The target was holo-[acyl-carrier-protein] synthase from unclassified Gammaproteobacteria.

Target sequence: MIVGIGVDIVQVSRVEHLIDKWGEKFALRILSDEELSSFSGNKIQTNFLSKQFAAKEAVSKALGTGLKGIRLSEISVLRDKKGKPFVKFSGRAAVEALVVGAKYVHVSIADERDYAIAYVIIDK

Starting minibinder sequence: QYYPVELVVEATKKAVKKAYKEGNKDIRKAKIYVPYYADDYESESEGEEWKSEVKSKLKKFFKENGYPPKEIDFSQ

Backbone model:
């Protein structure tokens, strides 16, 4: 049974502005430790952060909570060996996932030149 | 500065098709959350026109496939 379907679109220029203003602090606020370790030794990339931001927003929508009481860093969007995105929850986000009975989280991420796009289906 | 109607509609169609493909086809009980940023519009009526157009295109898609969702929610 579907818990929810979330769609989110992030304008890349808005993320670029946040990176220009806050630098690494922006990435540290939105990425989990596990996500940050995948960027160890690399420069912050606007396109990657835009995709992560869109994916995390779409997950929070599909949970039915939005980001109310949830930090973006509590929703980890990771990649398997084939590059397929998958999600891990921590902290409050994990509690909310349990409350709604989220068993499967299906994530699709695409980017257009000006936008990062994510859509998420959460199943019980 | 704002999401083109076509971009939002196509992304939402893909999400619904993915739900269908994954074997969980009962979107009639689902809420579908679609992005909306009020700041992108100079007036409330422009924002409502945009929402109306997105809803119209999605309702056509759902009618063609026989599975209207419980709700389409416009949120950030």
């Amino acid at each position: 049974m579907i818990v929810g379907i979330g769609v989110d679109i992030v304008q890349v220029s808005r993320v670029e502005h946040l990176i220009d203003k806050w630098g690494e602090k922006f990435a540290l606020r939105i990425l989990s430790d596990e996500e940050l370790s995948s960027f160890s030794g690399n420069k912050i990339q606007t396109n990657f952060l835009s995709k992560q931001f869109a994916a995390k927003e779409a997950v929070s929508k599909a949970l039915g909570t939005g980001l109310k009481g949830i930090r973006l860093s509590e929703i980890s969007v990771l990649r398997d060996k084939k590059g397929k995105p998958f999600v891990k929850f921590s902290g409050r986000a994990a509690v909310e996932a349990l409350v709604v009975g989220a068993k499967y989280v299906h994530v699709s991420i695409a980017d257009e030149r000006d936008y990062a796009i994510a859509y998420v289906i959460i199943d019980k | 500065q704002y999401y083109p109607v076509e971009l939002v509609v196509e992304a939402t169609k893909k999400a619904v098709k993915k739900a269908y493909k994954e074997g969980n086809k009962d979107i009639r009980k689902a809420k579908i959350y679609v992005p909306y940023y009020a700041d992108d519009y100079e007036s409330e009526s422009e924002g409502e026109e945009w929402k109306s157009e997105v809803k119209s295109k999605l309702k056509k898609f759902f009618k063609e496939n026989g599975y209207p969702p419980k709700e389409i929610d416009f949120s950030q």

All structures and binding effects described here were computed, not measured.

The first candidate combined the binder replacements Q1T and K18L, and its predicted affinity was lower than that of the starting design, the initial template. The binder's Q1 had only grazed target Q11 and R14, whereas K18, in its first helix, had lain against target H106, Y119 and I121. Leucine lacks lysine's reach and charged tip, which may have mattered, but the candidate could not be placed reliably and neither replacement was tested alone.

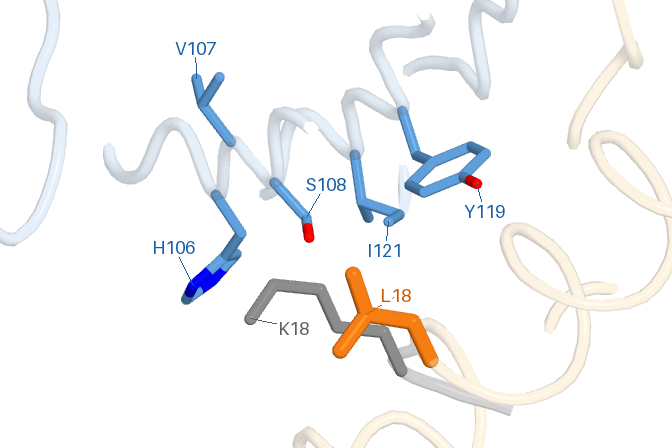
K18L, with the old side chain in gray, the new one in orange, and target residues including H106, Y119 and I121 in blue. These views use one predicted model apiece and draw its polar contacts as dashes; a bond that most other predictions lack is treated as absent in the text.

P4N with A15L had a strongly negative predicted effect. The binder's loop residue P4 had been at the edge of target Y115, and its helical A15 had rested on target Y119. No dependable pose emerged. Leucine may have been too bulky where the helix approached the target, although losing proline could also have loosened the loop.

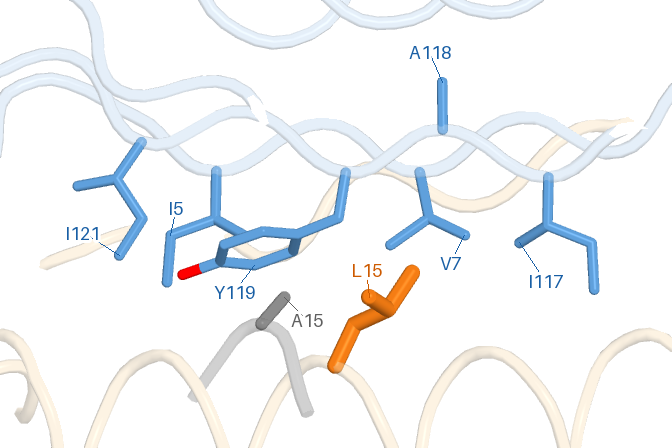
A15L shown with target I5, V7, I117, Y119 and I121.

Predicted affinity fell sharply with Y3M and K31F. In the template, loop residue Y3 had hydrogen-bonded to the backbone of target I9 and leaned on target I9 and Y115. K31, in the binder's first strand, had paired backbone to backbone with target I5. Methionine has no hydroxyl to donate a hydrogen bond, but without a credible model of the complex the loss could not be assigned to either replacement.

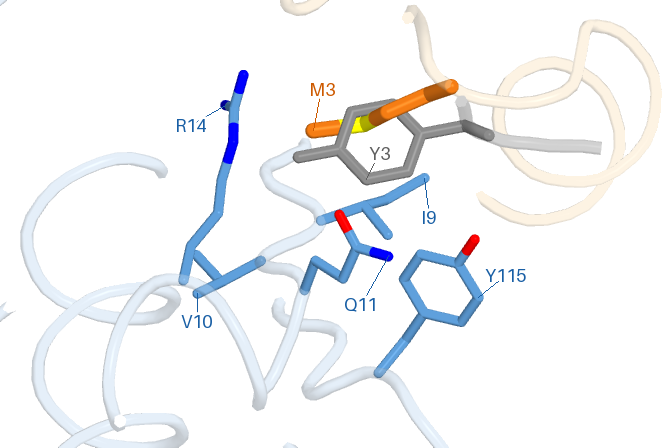
Y3M beside target I9, Q11, R14 and Y115.

A candidate carrying Q1S and P35L had much lower predicted affinity. The binder's Q1 had been peripheral, while P35, in its first strand, had fitted against target V7, D8 and I9. The new binding geometry was uncertain. Proline's compact ring and constrained backbone plausibly suited this stretch of target strand better than leucine did.

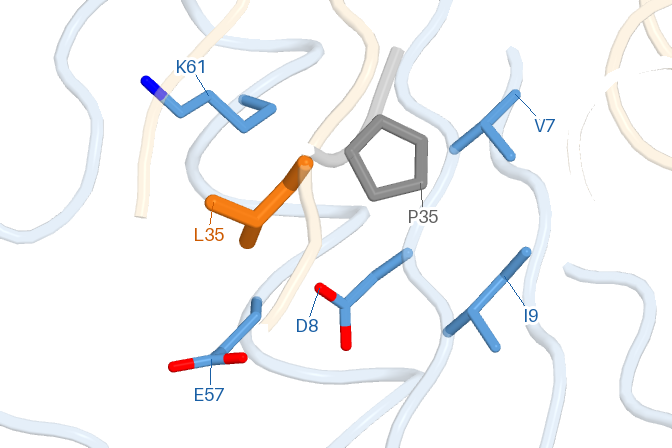
P35L with target V7, D8, I9, E57 and K61.

For I27L together with K31E, the predicted effect was negative. The binder's loop residue I27 had just reached target I2 and I5, and its K31 had bonded to the backbone of target I5. Such a bond does not require lysine, so the charge reversal might have acted indirectly. With no trustworthy placement of the candidate, the cause remained open.

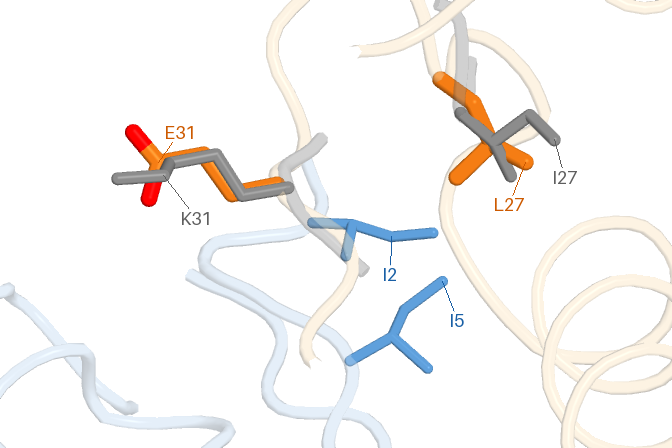
K31E and I27L alongside target I2 and I5.

Pairing Y3M with Y33F lowered predicted affinity. In the binder's first strand, F33 did what tyrosine had done, bonding to the backbone of target I5 and V7 and lying against target K61 and G64. The binder's M3 still touched target I9 but lost the hydrogen bond to it and the contact with target Y115. A bond between binder S75 and target K61 also disappeared. The contacts pointed toward position 3, though the pair did not isolate it.

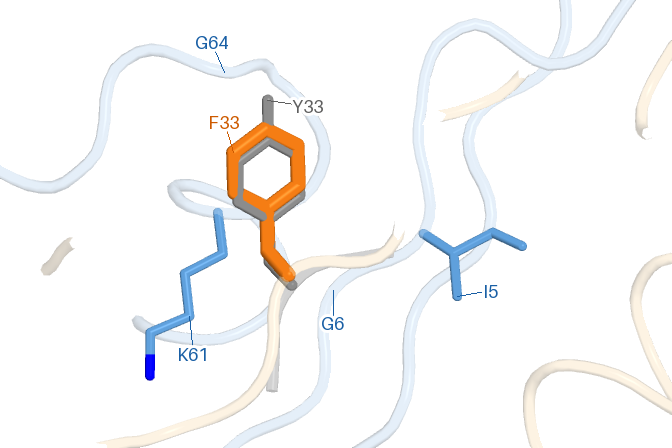
Y33F with target I5, G6, K61 and G64.

With E22I and V34L, predicted affinity rose greatly. In the binder's first helix, E22 had hardly reached target H106, whereas I22 settled against target H106, I121 and D123. In the binder's strand, V34 had skimmed target V7 and K61, and the longer L34 made firm contact with that valine. Binder I27 also gained target I5, while binder D40 lost its salt bridge to target R14. Better nonpolar packing probably outweighed that loss, and removing a negative charge near target D123 may have helped. This candidate became the template.

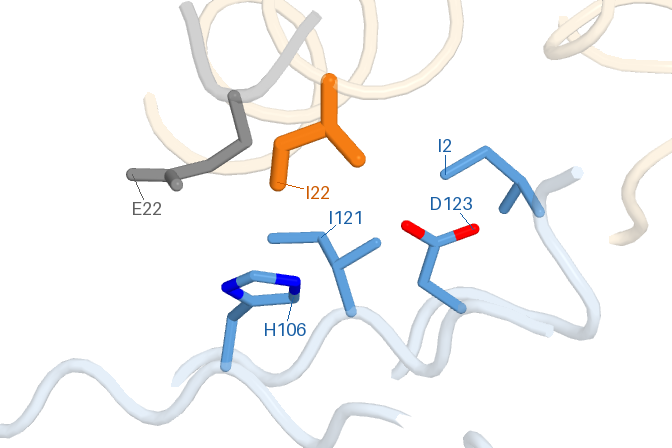
E22I among target I2, H106, I121 and D123.

A11N and Y37V left predicted affinity about the same. The binder's helical A11 had sat at the fringe of target V7, I117 and Y119, and asparagine reached I117 properly. The binder's loop residue Y37 had brushed target R14, while valine found no lasting partner. Binder I27 gained target I2, but binder K18 lost a hydrogen bond that the template made to target S108. These changes may have offset one another, and neither replacement was kept.

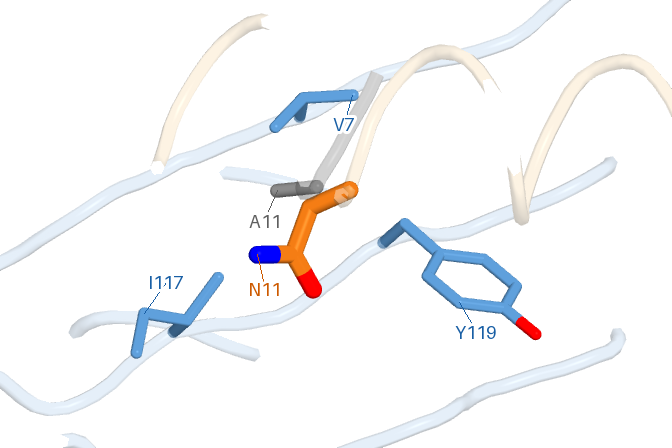
A11N next to target V7, I117 and Y119.

On its own, L34F had a negative predicted effect. Leucine had sat snugly on target V7, but phenylalanine made only glancing contact with target V7 and K61. Binder I27 also shifted from target I5 to I2. The rigid ring apparently fitted this strand position less well than leucine, despite offering more nonpolar surface.

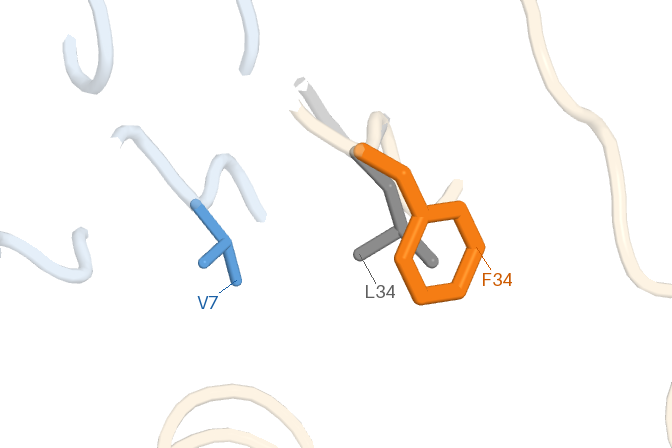
L34F and target V7.

Predicted affinity dropped steeply when K18A was combined with A19R. In the template's helix, K18 had hydrogen-bonded to target S108 and stretched across target Y119 and I121, while the neighbouring alanine had nestled against target I5 and I121. The candidate had no reliable pose. Shortening the lysine presumably removed its contacts, and arginine would have brought bulk and charge to a close nonpolar contact. Either could have accounted for the fall.

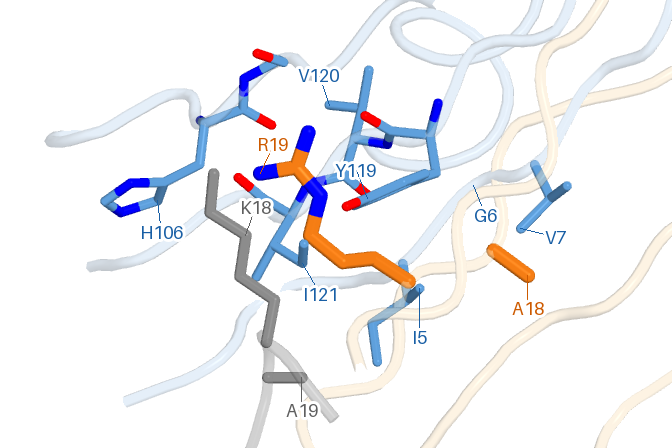
K18A and A19R laid onto the template's pose, with target residues including I5, H106, Y119 and I121.

The single replacement V8F, in the binder's first helix, gave lower predicted affinity. Both side chains contacted target I9, but the surrounding interface shifted. Binder Y3 gained target Q11, and binder A19 and I27 gained target I2. Meanwhile, binder I22, I27 and P35 lost their respective contacts with target I121, I5 and V7. The larger ring may have nudged the binder out of a better overall fit.

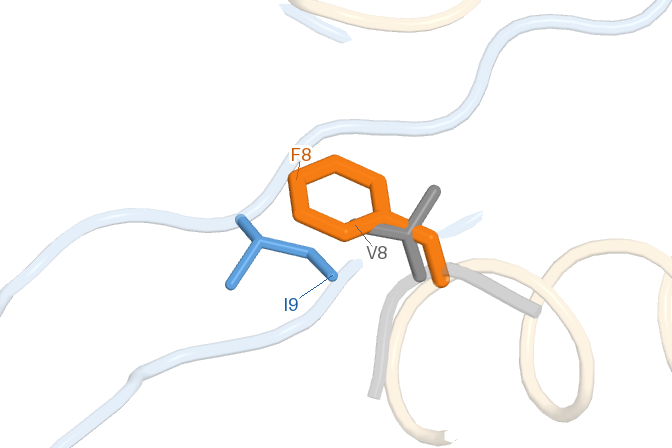
V8F beside target I9.

The predicted effect of A11V with I27V was positive. Where alanine had scarcely met the target, the binder's V11 pressed against target V7 and I117. The shortened binder residue 27 gave up target I5 and had no consistent contact left. Filling the space beneath the helix therefore seemed the likelier source of the gain, although A11V was not tested alone. Both replacements entered the template.

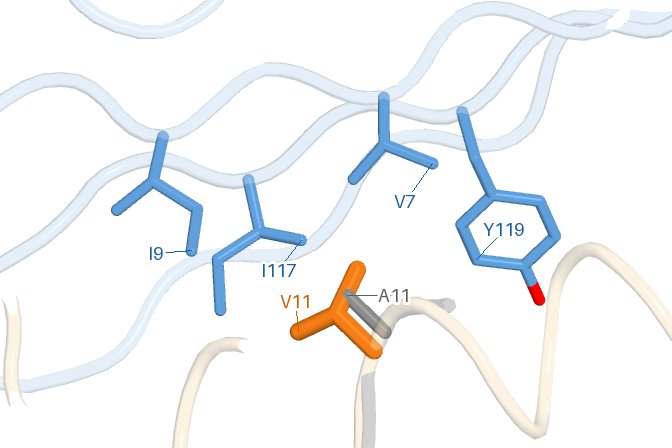
A11V with target V7, I9, I117 and Y119.

V27L followed, and predicted affinity rose. Leucine extended from the binder's loop to target I2 and I5, which valine had not held. Nearby, binder K29 met target M1, binder A30 met target V3, and binder K31 added a backbone hydrogen bond to that same valine. Leucine seemed to anchor the loop and extend the strand pairing, and it was carried forward. Its benefit here suggested that K31E had been the liability in the earlier pair with I27L, though the template had since changed.

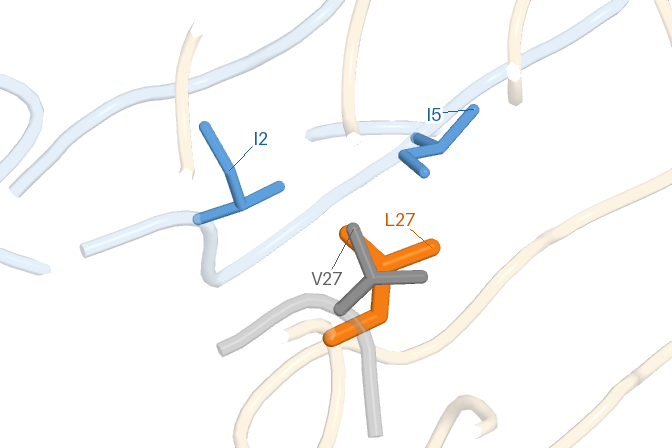
V27L alongside target I2 and I5.

Predicted affinity was lower for the candidate with L27W and Y33Q. The binder's W27 retained target I5 but not I2. Its Q33 preserved the backbone bonds to target I5 and V7 and the contact with target K61, but no longer covered target G64. The recently gained contacts with target M1 and V3 vanished, while binder P4 picked up target Y115. Tryptophan may have unseated the loop, although losing the aromatic ring at binder position 33 could also have contributed.

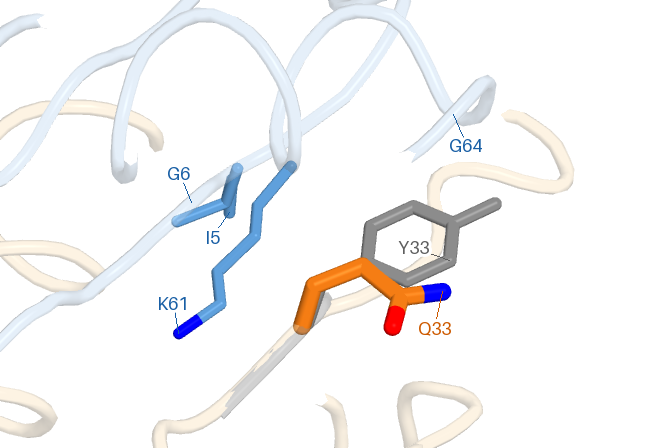
Y33Q with target I5, G6, K61 and G64.

Y3L and S75V together raised predicted affinity. The binder's L3 stayed against target I9 and Y115 without tyrosine's hydrogen bond, and binder Y37 now bonded to the backbone of target I9 instead. In the binder's second strand, S75 had lacked a stable contact in the template, and valine lightly touched target K61. The substitute hydrogen bond may explain why tyrosine was dispensable here, unlike in the methionine candidates, but the two replacements' shares were not separated. Both were adopted into the template.

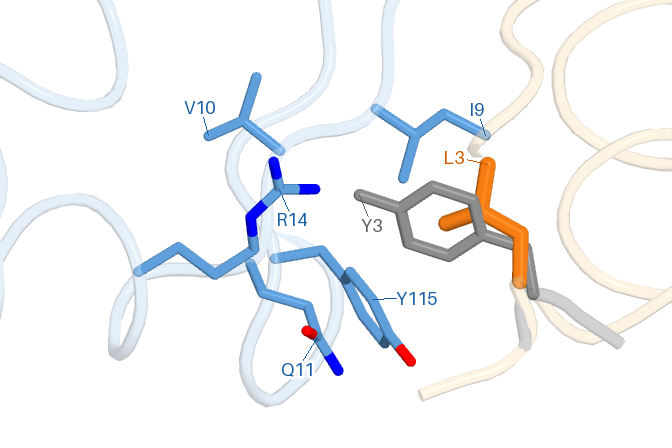
Y3L near target I9, Q11, R14 and Y115.

Tested alone, Q1S was essentially neutral for predicted affinity. The binder's terminal glutamine had made only marginal contact with target Q11, and serine made none that persisted. The template was retained. This result supported the inference that P35L had driven the earlier loss when the two were paired.

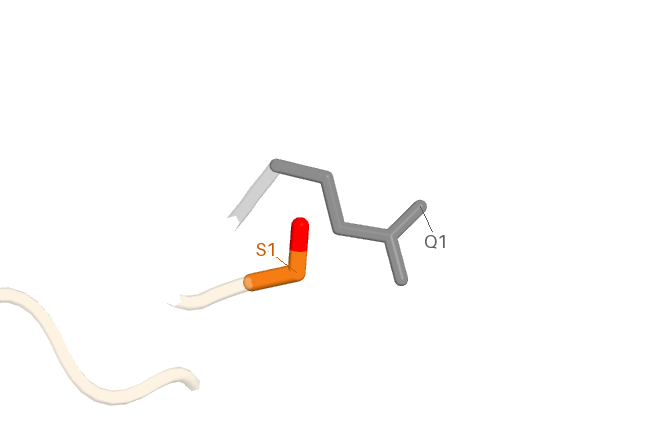
Close-up of Q1S, with no target residue near enough to be drawn.

Combining L3K with L34F produced a large fall in predicted affinity. The binder's K3 hydrogen-bonded to the backbone of target I9, but surrendered leucine's packing against target I9 and Y115 and put a positive charge near target R14. Binder F34 again only skimmed target V7 and K61. Elsewhere, binder P4 gained target Y115, binder V11 traded target I9 for Y119, and binder K14 and K18 lost target Y119 and S108, respectively. Since L34F alone had been unfavorable, charge repulsion and lost packing probably compounded an existing cost.

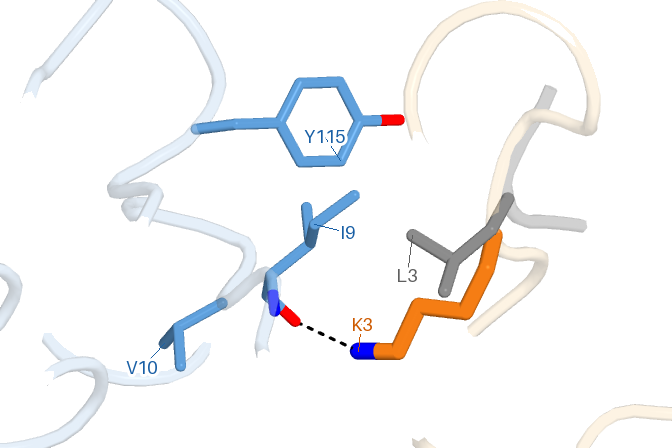
L3K with target I9, V10 and Y115.

K29E with Y37R made little difference to predicted affinity. Both lay in binder loops, and glutamate contacted target M1 as lysine had, suggesting that charge mattered little there. The binder's R37 stayed against target R14 despite their like charges, but lost tyrosine's bond to the backbone of target I9. The contacts did not explain why this cost so little. Neither replacement was carried forward.

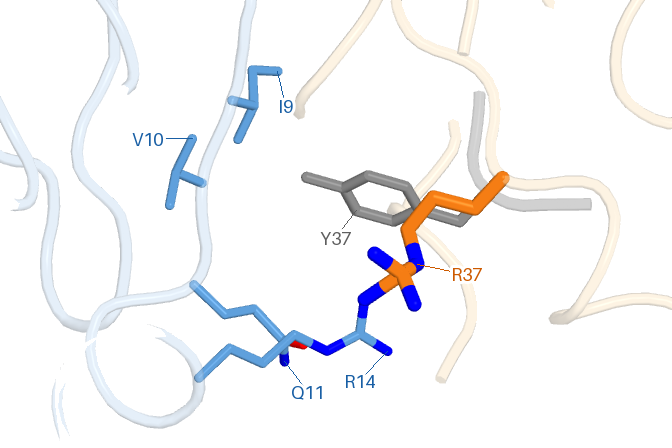
Y37R beside target I9, V10, Q11 and R14.

The best design overall was the template carrying Y3L, A11V, E22I, I27L, V34L and S75V relative to the start. Its predicted affinity was far higher than the starting design's, and its interface was modelled with confidence.

Final sequence: QYLPVELVVEVTKKAVKKAYKIGNKDLRKAKIYLPYYADDYESESEGEEWKSEVKSKLKKFFKENGYPPKEIDFVQ

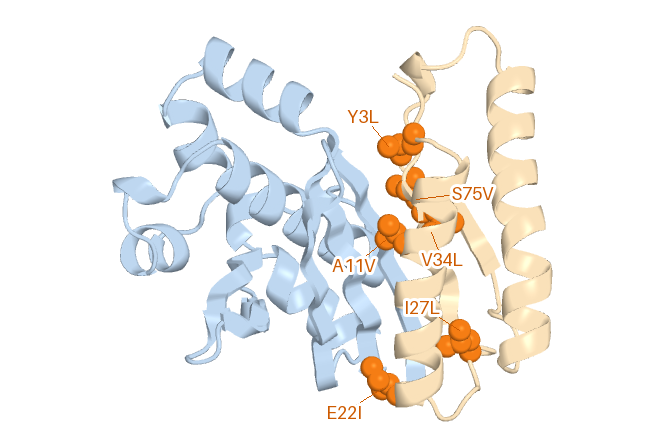
The whole final complex, with the target in pale blue, the binder in pale orange, and side chains that differ from the start as orange spheres.

Taken together, the predictions favored a binder that paired a strand with the target's N-terminal strand and covered the adjoining nonpolar surface with a helix. Binder A30, K31 and Y33 supplied backbone bonds along target I2, V3, I5 and V7. The favored side chains were mostly aliphatic and moderate in size: leucine at binder position 27 for target I2 and I5, leucine at 34 for target V7, valine at 11 for target V7 and I117, isoleucine at 22 for target H106 and I121, and leucine at 3 for target I9 and Y115. Of these, only the leucines at 27 and 34 were supported by single replacements.

Less directly, the predictions favored keeping small residues at binder positions 15 and 19, proline at 35, an aromatic ring at 33, and lysine at 18, where it could reach target S108. Binder positions 1, 29 and 37 tolerated the replacements tried, with T1 seen only in an unfavorable pair. The predictions argued against phenylalanine at binder positions 8 and 34 and, on the weaker evidence of paired replacements, against tryptophan at 27, arginine at 19, glutamate or phenylalanine at 31, and either methionine or a positive charge at position 3, near target R14.